# Substitutions in an antibody Fv designed against a DUF3024 protein

The target was a DUF3024 domain-containing protein from Quatrionicoccus australiensis, possibly represented here by a single domain. The binding site spanned several strands, adjoining loops and the C-terminal tail. All structures and effects described here came from computational prediction and evaluation of the interface, not from experiment.

Target sequence: MTLPVLIRHLAQTKIEAYCNQRLPAHLPEQVRIDIEIDGDAVTLVESRPHFQHPERWSRLPVARFCFNPASNTWTLFRPHFGPHETWLPYPAKPERDLEKLISLLDTDQTGAFWG

Starting Fv: VH: EVQLVQSGAEVKKPGASVKVSCKASGYIIADDATYWVRQAPGQGLEWIGEIFLLLDEINFNEKFKSRATLTVDTSTSTAYLELSSLRSEDTAVYYCARESKQFYWGQGTLVTVSS VL: DIQMTQSPSSLSASVGDRVTITCKASQNIGTKLAWFQQKPGKAPKGLIYSASWLQSGVPSRFSGSGSGTDFTLTISSLQPEDFATYYCQQDGSTPYTFGQGTKVEIK

Modelled complex:
Amino acid sequence: MTLPVLIRHLAQTKIEAYCNQRLPAHLPEQVRIDIEIDGDAVTLVESRPHFQHPERWSRLPVARFCFNPASNTWTLFRPHFGPHETWLPYPAKPERDLEKLISLLDTDQTGAFWG
Amino acid sequence: EVQLVQSGAEVKKPGASVKVSCKASGYIIADDATYWVRQAPGQGLEWIGEIFLLLDEINFNEKFKSRATLTVDTSTSTAYLELSSLRSEDTAVYYCARESKQFYWGQGTLVTVSS
Amino acid sequence: DIQMTQSPSSLSASVGDRVTITCKASQNIGTKLAWFQQKPGKAPKGLIYSASWLQSGVPSRFSGSGSGTDFTLTISSLQPEDFATYYCQQDGSTPYTFGQGTKVEIK
């Protein structure tokens, strides 16, 4: 299932605003937060120049927001660093207001997102 | 804040068992893997095993599988390592750690096995 | 089991030196490698995860590189607080084995 167009645009706008606030604009080439949208999910990925080949980017997943159109809610997931990229539920209730989940991501009380 | 606090030092005779506790705070213990590592005096680090309730996983280094038991009590947020049939070569500092993006380590528990 | 072999086993260096420690896996582990620092009498401390990603609070003089079987930890300008033993660990396949350690001594 794919995100409705309006929901995708609103989510992208809010998440991009957060990412811009978190990273200083004067350092975009050193660290980036990329937003990947696939199906009903919006995934945040931290990218850094590759240590040995700075023209390449290394990718590290940070967080995932999944939208449930039936309940009109978002669920927050955290990455699991096992043999495959896996997403585990963050212990928070689904929210209609994406900003509440962005706040949890930013606070990161457990160190699951930003470490 | 994320914290792992282990039980105090133990002195045991050969053939006995020891049960080391690891109390977690700042996160839900069932939601991440807890793994156990030991370090004999003057030696390197040796992985014993892990327990991860959310994924229903318990894995061991084969060296310890017949003698080690890993459990978690979610009501007290405490992980346990029990090691039976102790020998003098089991003398070591035993550490618990939270497996996440960033590792959080307990302070260590010295177990001394001597007659 | 995946064997992790570190080189060198020990080294002596002066403050300000560039220090390089290597770790070789017995089979391809992708980027599933972590580096830890341990000072005497203390629990290990995480430095690098996923081969090249610096953990929060770790000074930028530490860096990691590699993928597959060959990995490197680099300290660009050694400081007095960096004398310690360094361990690599693969976290791609259980048991999550450690290298034997590299002791870094300050001259």

Heavy- and light-chain residues carry the prefixes H: and L:, and unprefixed residues belong to the target. Numbering is sequential along each chain rather than by an antibody scheme. Each substitution was made on the baseline, the best design up to that point.

Trial 1. The first substitution was L:threonine 94 to tyrosine, in CDR-L3, where the threonine had no consistent target contact. It was predicted to stabilize the complex and was retained. L:Tyr94 and L:Tyr96 now packed against Pro83, and L:Lys32 formed a salt bridge with Glu85, although H:Leu55 lost contact with His80. Aromatic rings pair well with proline, which probably helped secure this target loop.

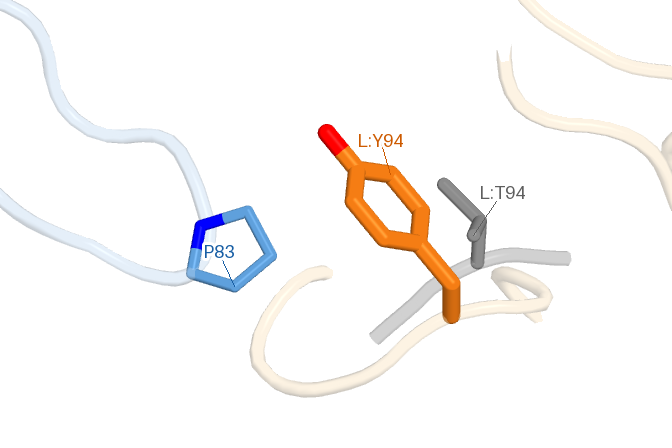
L:threonine 94 to tyrosine beside Pro83, with the old side chain in gray, the new one in orange and the target in blue. Only one of the repeated predictions is pictured each time, with dashes for its possible hydrogen bonds; only those that persist from model to model count as bonds in the text.

Trial 2. In CDR-H3, a residue that only grazed Gly111 and Ala112 was changed, H:serine 100 to tyrosine. The modelled interface deteriorated, and the serine stayed. The tyrosine packed against Pro79, Phe81 and Ala112 and hydrogen-bonded to the backbones of Pro79 and Ala112. These additions do not explain the result, though fitting so large a ring may have imposed strain.

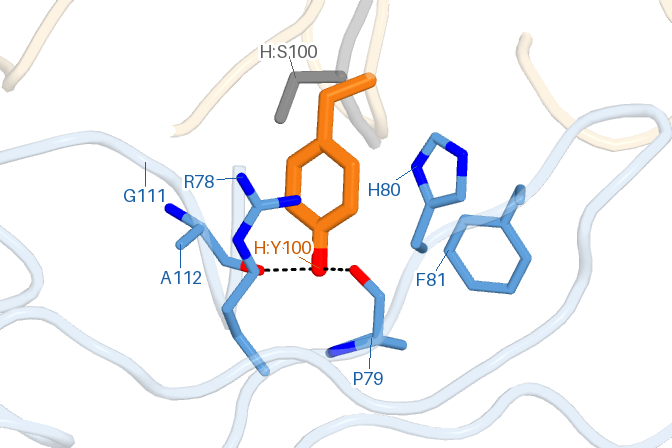
H:serine 100 to tyrosine, with Pro79, Phe81, Gly111 and Ala112 among the target residues shown.

Trial 3. The substitution L:glycine 92 to arginine altered a CDR-L3 position in marginal contact with Pro83. It was predicted to be neutral and was not adopted. The arginine hydrogen-bonded to the Pro83 backbone, but the salt bridge between L:Lys32 and Glu85 disappeared, so gain and loss may have cancelled.

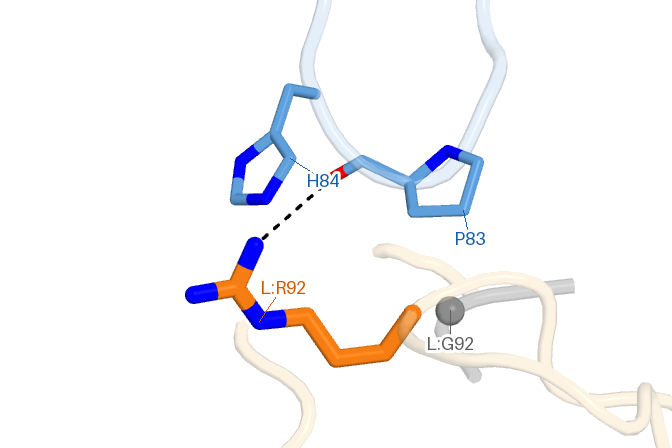
L:glycine 92 to arginine near Pro83 and His84.

Trial 4. A framework residue resting against Leu60 was changed, L:tyrosine 49 to isoleucine. Expected affinity was essentially unchanged, and the baseline stood. The shorter isoleucine scarcely reached Leu60, while H:Lys101 gained a salt bridge with Glu46. Either the original packing mattered little or the new ion pair compensated.

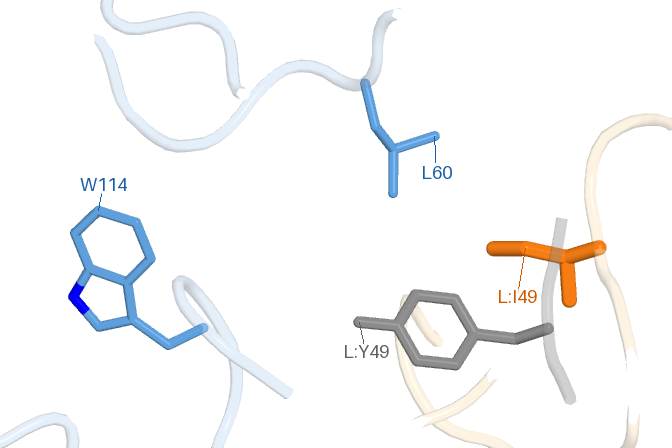
L:tyrosine 49 to isoleucine near Leu60 and Trp114.

Trial 5. The substitution H:glutamine 102 to lysine replaced a CDR-H3 residue lying against Gly115, the target's last residue. It was expected to enhance affinity and joined the baseline. The lysine contacted both Gly111 and Gly115. H:Lys101 and L:Tyr49 also packed against Gly115, and L:Tyr49 hydrogen-bonded to the Trp114 backbone, while H:Tyr27 left Thr110. A positive charge near the terminal carboxylate may have helped seat the tail, although no salt bridge was seen.

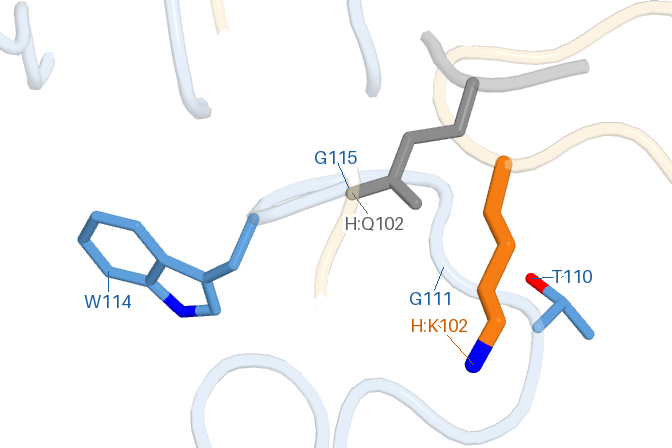
H:glutamine 102 to lysine, with Thr110, Gly111, Trp114 and Gly115.

Trial 6. Next came H:lysine 101 to glutamine. This CDR-H3 lysine packed against Leu60, Phe81, Phe113 and Gly115 and hydrogen-bonded to the backbones of Pro61 and Phe113. The change was predicted to be strongly deleterious and was discarded. Glutamine kept only the Phe81 packing and the Phe113 hydrogen bond. H:Tyr27 returned to Thr110, but H:Lys102 lost Gly111 and L:Tyr49 released the tail. A shorter, uncharged side chain apparently could not bridge strand and tail as lysine did.

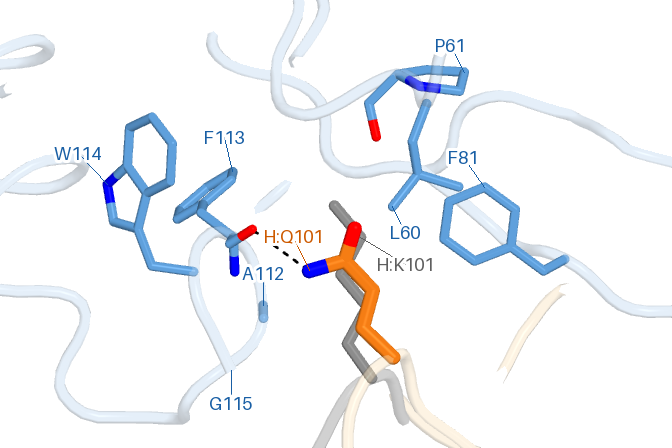
H:lysine 101 to glutamine amid Leu60, Pro61, Phe81 and the tail from Ala112 to Gly115.

Trial 7. The substitution L:tyrosine 49 to arginine removed a ring that by now touched Leu60 and Gly115 and hydrogen-bonded to the Trp114 backbone. The modelled interface neither improved nor deteriorated, so the tyrosine remained. Arginine packed against Phe81 instead, while H:Tyr27 contacted Thr110 and H:Lys101 contacted Ala112. Together with the isoleucine result, this suggested a tolerant position whose contacts could be replaced.

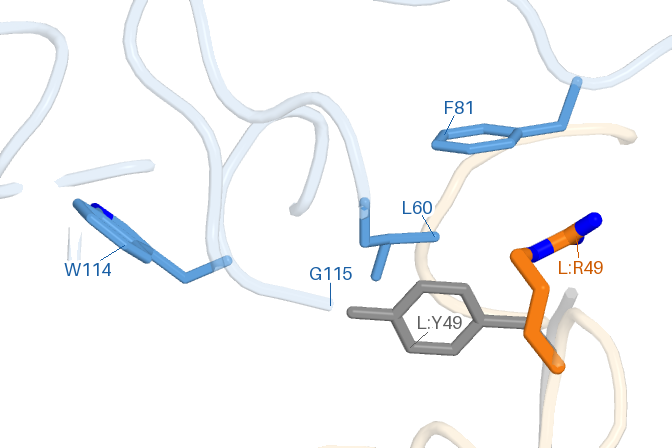
L:tyrosine 49 to arginine, with Leu60, Phe81, Trp114 and Gly115.

Trial 8. The residue contacting Gly111 and Gly115 was changed, H:lysine 102 to methionine. This was predicted to destabilize the complex, and lysine was kept. Methionine, like the original glutamine, packed only against Gly115. Among other shifts, H:Lys101 lost Gly115 and L:Tyr49 lost its hydrogen bond to Trp114. Since both uncharged residues fared worse in the models, lysine's charge probably mattered more than a long, flexible chain alone.

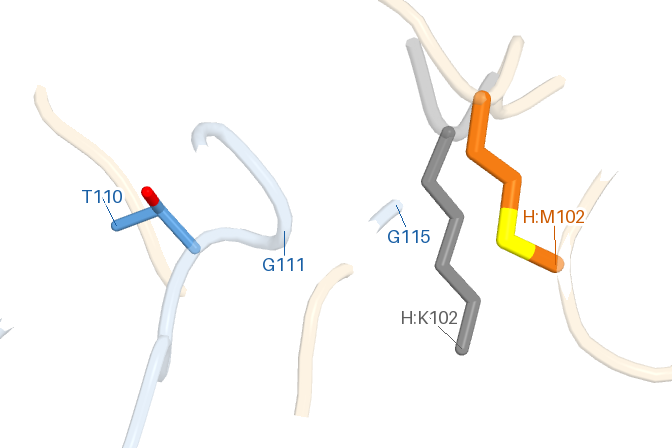
H:lysine 102 to methionine near Thr110, Gly111 and Gly115.

Trial 9. The substitution L:tyrosine 94 to methionine replaced a ring packed against Pro83. It was expected to reduce affinity and was set aside. Methionine made no lasting target contact, L:Tyr96 and L:Lys32 both lost Pro83, and the salt bridge to Glu85 broke. Neither threonine nor methionine engaged the proline, suggesting that the flat aromatic face organized this patch.

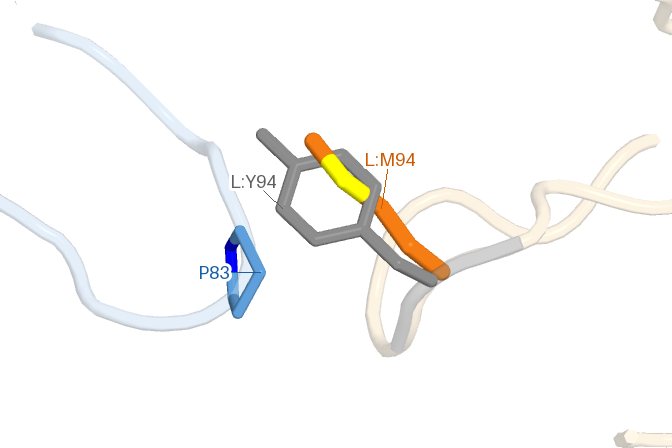
L:tyrosine 94 to methionine beside Pro83.

Trial 10. Another CDR-L3 residue, which only brushed Pro83, was changed, L:serine 93 to histidine. The predicted effect was neutral, leaving the baseline as it was. Histidine remained just as peripheral, and L:Lys32 lost its packing against Pro83. This position seemed poorly placed to bring a ring against the target.

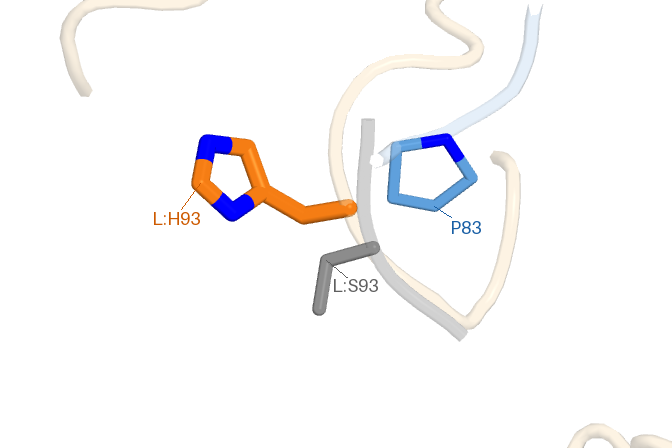
L:serine 93 to histidine near Pro83.

Trial 11. The substitution H:glutamate 99 to tyrosine altered a CDR-H3 residue with no persistent target contact. The modelled interface improved, and the tyrosine was carried forward. It packed against His80 and Phe81 without displacing other contacts. An aromatic ring probably suited these two target rings better than a carboxylate, which is costly to bury without a partner.

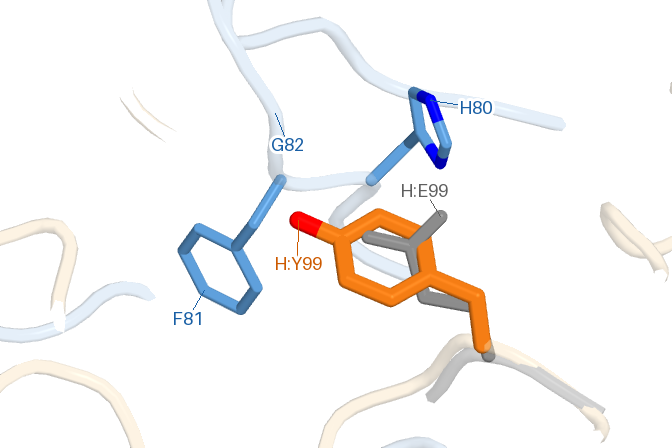
H:glutamate 99 to tyrosine, with His80, Phe81 and Gly82.

Trial 12. In CDR-L2, a residue just within reach of Arg48 was changed, L:serine 52 to tyrosine. This was predicted to destabilize the complex severely and was rejected. The tyrosine packed against Phe51 and Ser58, and L:Trp53 gained Arg59. Across the interface, H:Tyr27 regained Thr110, but H:Gly26 lost its backbone hydrogen bond to Gln109, and H:Arg98 lost its packing and one hydrogen bond with Thr110. Bulk at one edge may have shifted the Fv enough to loosen the other.

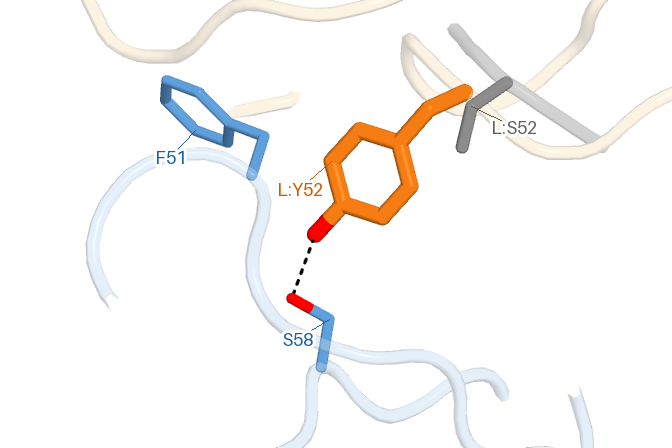
L:serine 52 to tyrosine beside Phe51 and Ser58.

Trial 13. The substitution L:glycine 92 to alanine added a methyl group at the fringe of the Pro83 contact. Expected affinity hardly moved, and glycine was retained. Alanine was equally marginal, although L:Lys32 gained packing against Glu85. With both small and large replacements tolerated, the position appeared to contribute little.

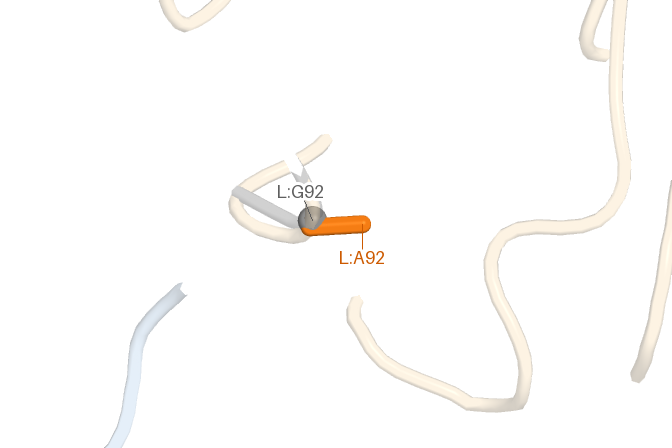
L:glycine 92 to alanine, with no target residue close enough to be drawn.

Trial 14. The substitution H:lysine 101 to arginine replaced the side chain linking Leu60, Pro61 and Phe81 with Phe113 and Gly115. A large reduction in affinity was predicted, so lysine stayed. Arginine formed a salt bridge with Glu46, packed against Phe81 and Trp114 and kept the Phe113 hydrogen bond. However, it lost Leu60, Pro61 and Gly115, and the contacts of H:Gly26 and H:Arg98 suffered as in trial 12. Positive charge alone was evidently insufficient, and the site probably required lysine's slender chain and compact amine.

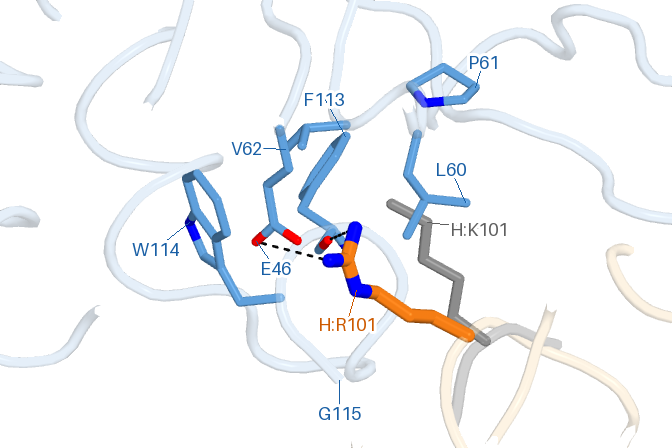
H:lysine 101 to arginine, with Glu46, Leu60, Pro61 and Phe113 to Gly115 among the target residues shown.

Trial 15. The other CDR-L3 ring against Pro83 was changed, L:tyrosine 96 to valine. This was predicted to be neutral and was not adopted. Valine did not hold a target contact, and H:Lys101 lost its packing against Phe113. However, H:Tyr99 hydrogen-bonded to the Gly82 backbone, L:Asp91 packed against Gly82 and L:Lys32 packed against Glu85. These adjustments may have compensated for the missing ring.

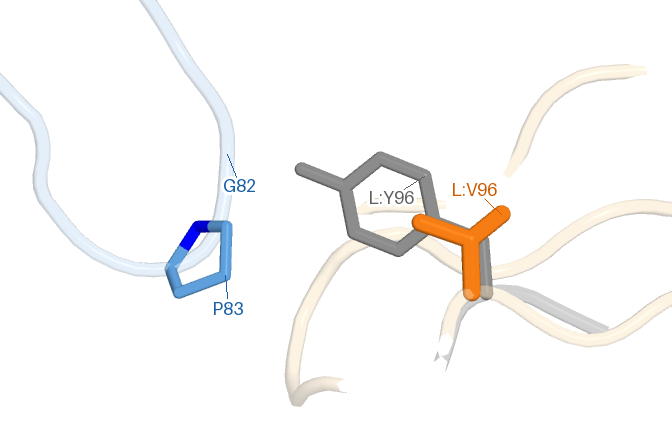
L:tyrosine 96 to valine near Gly82 and Pro83.

The best design was the baseline established in trial 11, combining L:Tyr94, H:Lys102 and H:Tyr99. Its modelled interface was greatly improved over the start, although that interface was predicted with only moderate confidence.

Final Fv: VH: EVQLVQSGAEVKKPGASVKVSCKASGYIIADDATYWVRQAPGQGLEWIGEIFLLLDEINFNEKFKSRATLTVDTSTSTAYLELSSLRSEDTAVYYCARYSKKFYWGQGTLVTVSS VL: DIQMTQSPSSLSASVGDRVTITCKASQNIGTKLAWFQQKPGKAPKGLIYSASWLQSGVPSRFSGSGSGTDFTLTISSLQPEDFATYYCQQDGSYPYTFGQGTKVEIK

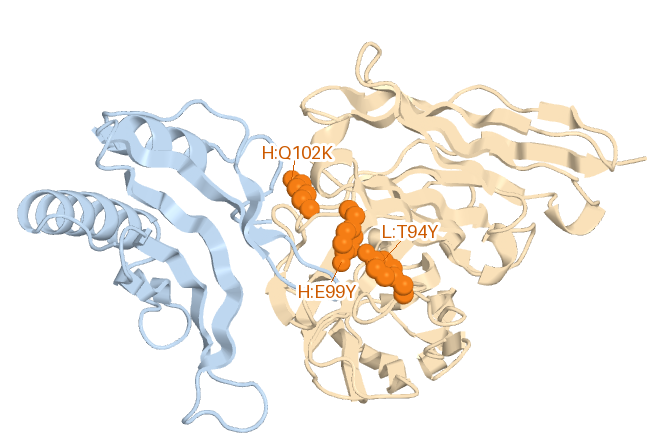
The final complex, with the target in pale blue, the Fv in pale orange and the substituted side chains as orange spheres.

For this target, the predictions favored lysine at H:101, spanning Leu60, Pro61, Phe81 and the tail, and a second lysine at H:102 beside Gly111 and Gly115. They also favored aromatic rings on the loop region from His80 to Pro83, with H:Tyr99 against His80 and Phe81 and L:Tyr94 against Pro83. The interface further included H:Asp32 paired with Arg78, H:Arg98 on Thr110, H:Phe52 on His80 and Leu88, and L:Trp53 across the strands, though none of these was varied. Positions L:49, L:92, L:93 and L:96 tolerated the substitutions tried but gained nothing from them. The models argued against replacing either lysine, even with arginine at H:101, and against removing the ring at L:94. They also favored leaving the small serines at H:100 and L:52, where tyrosine added local contacts yet was predicted to weaken the complex.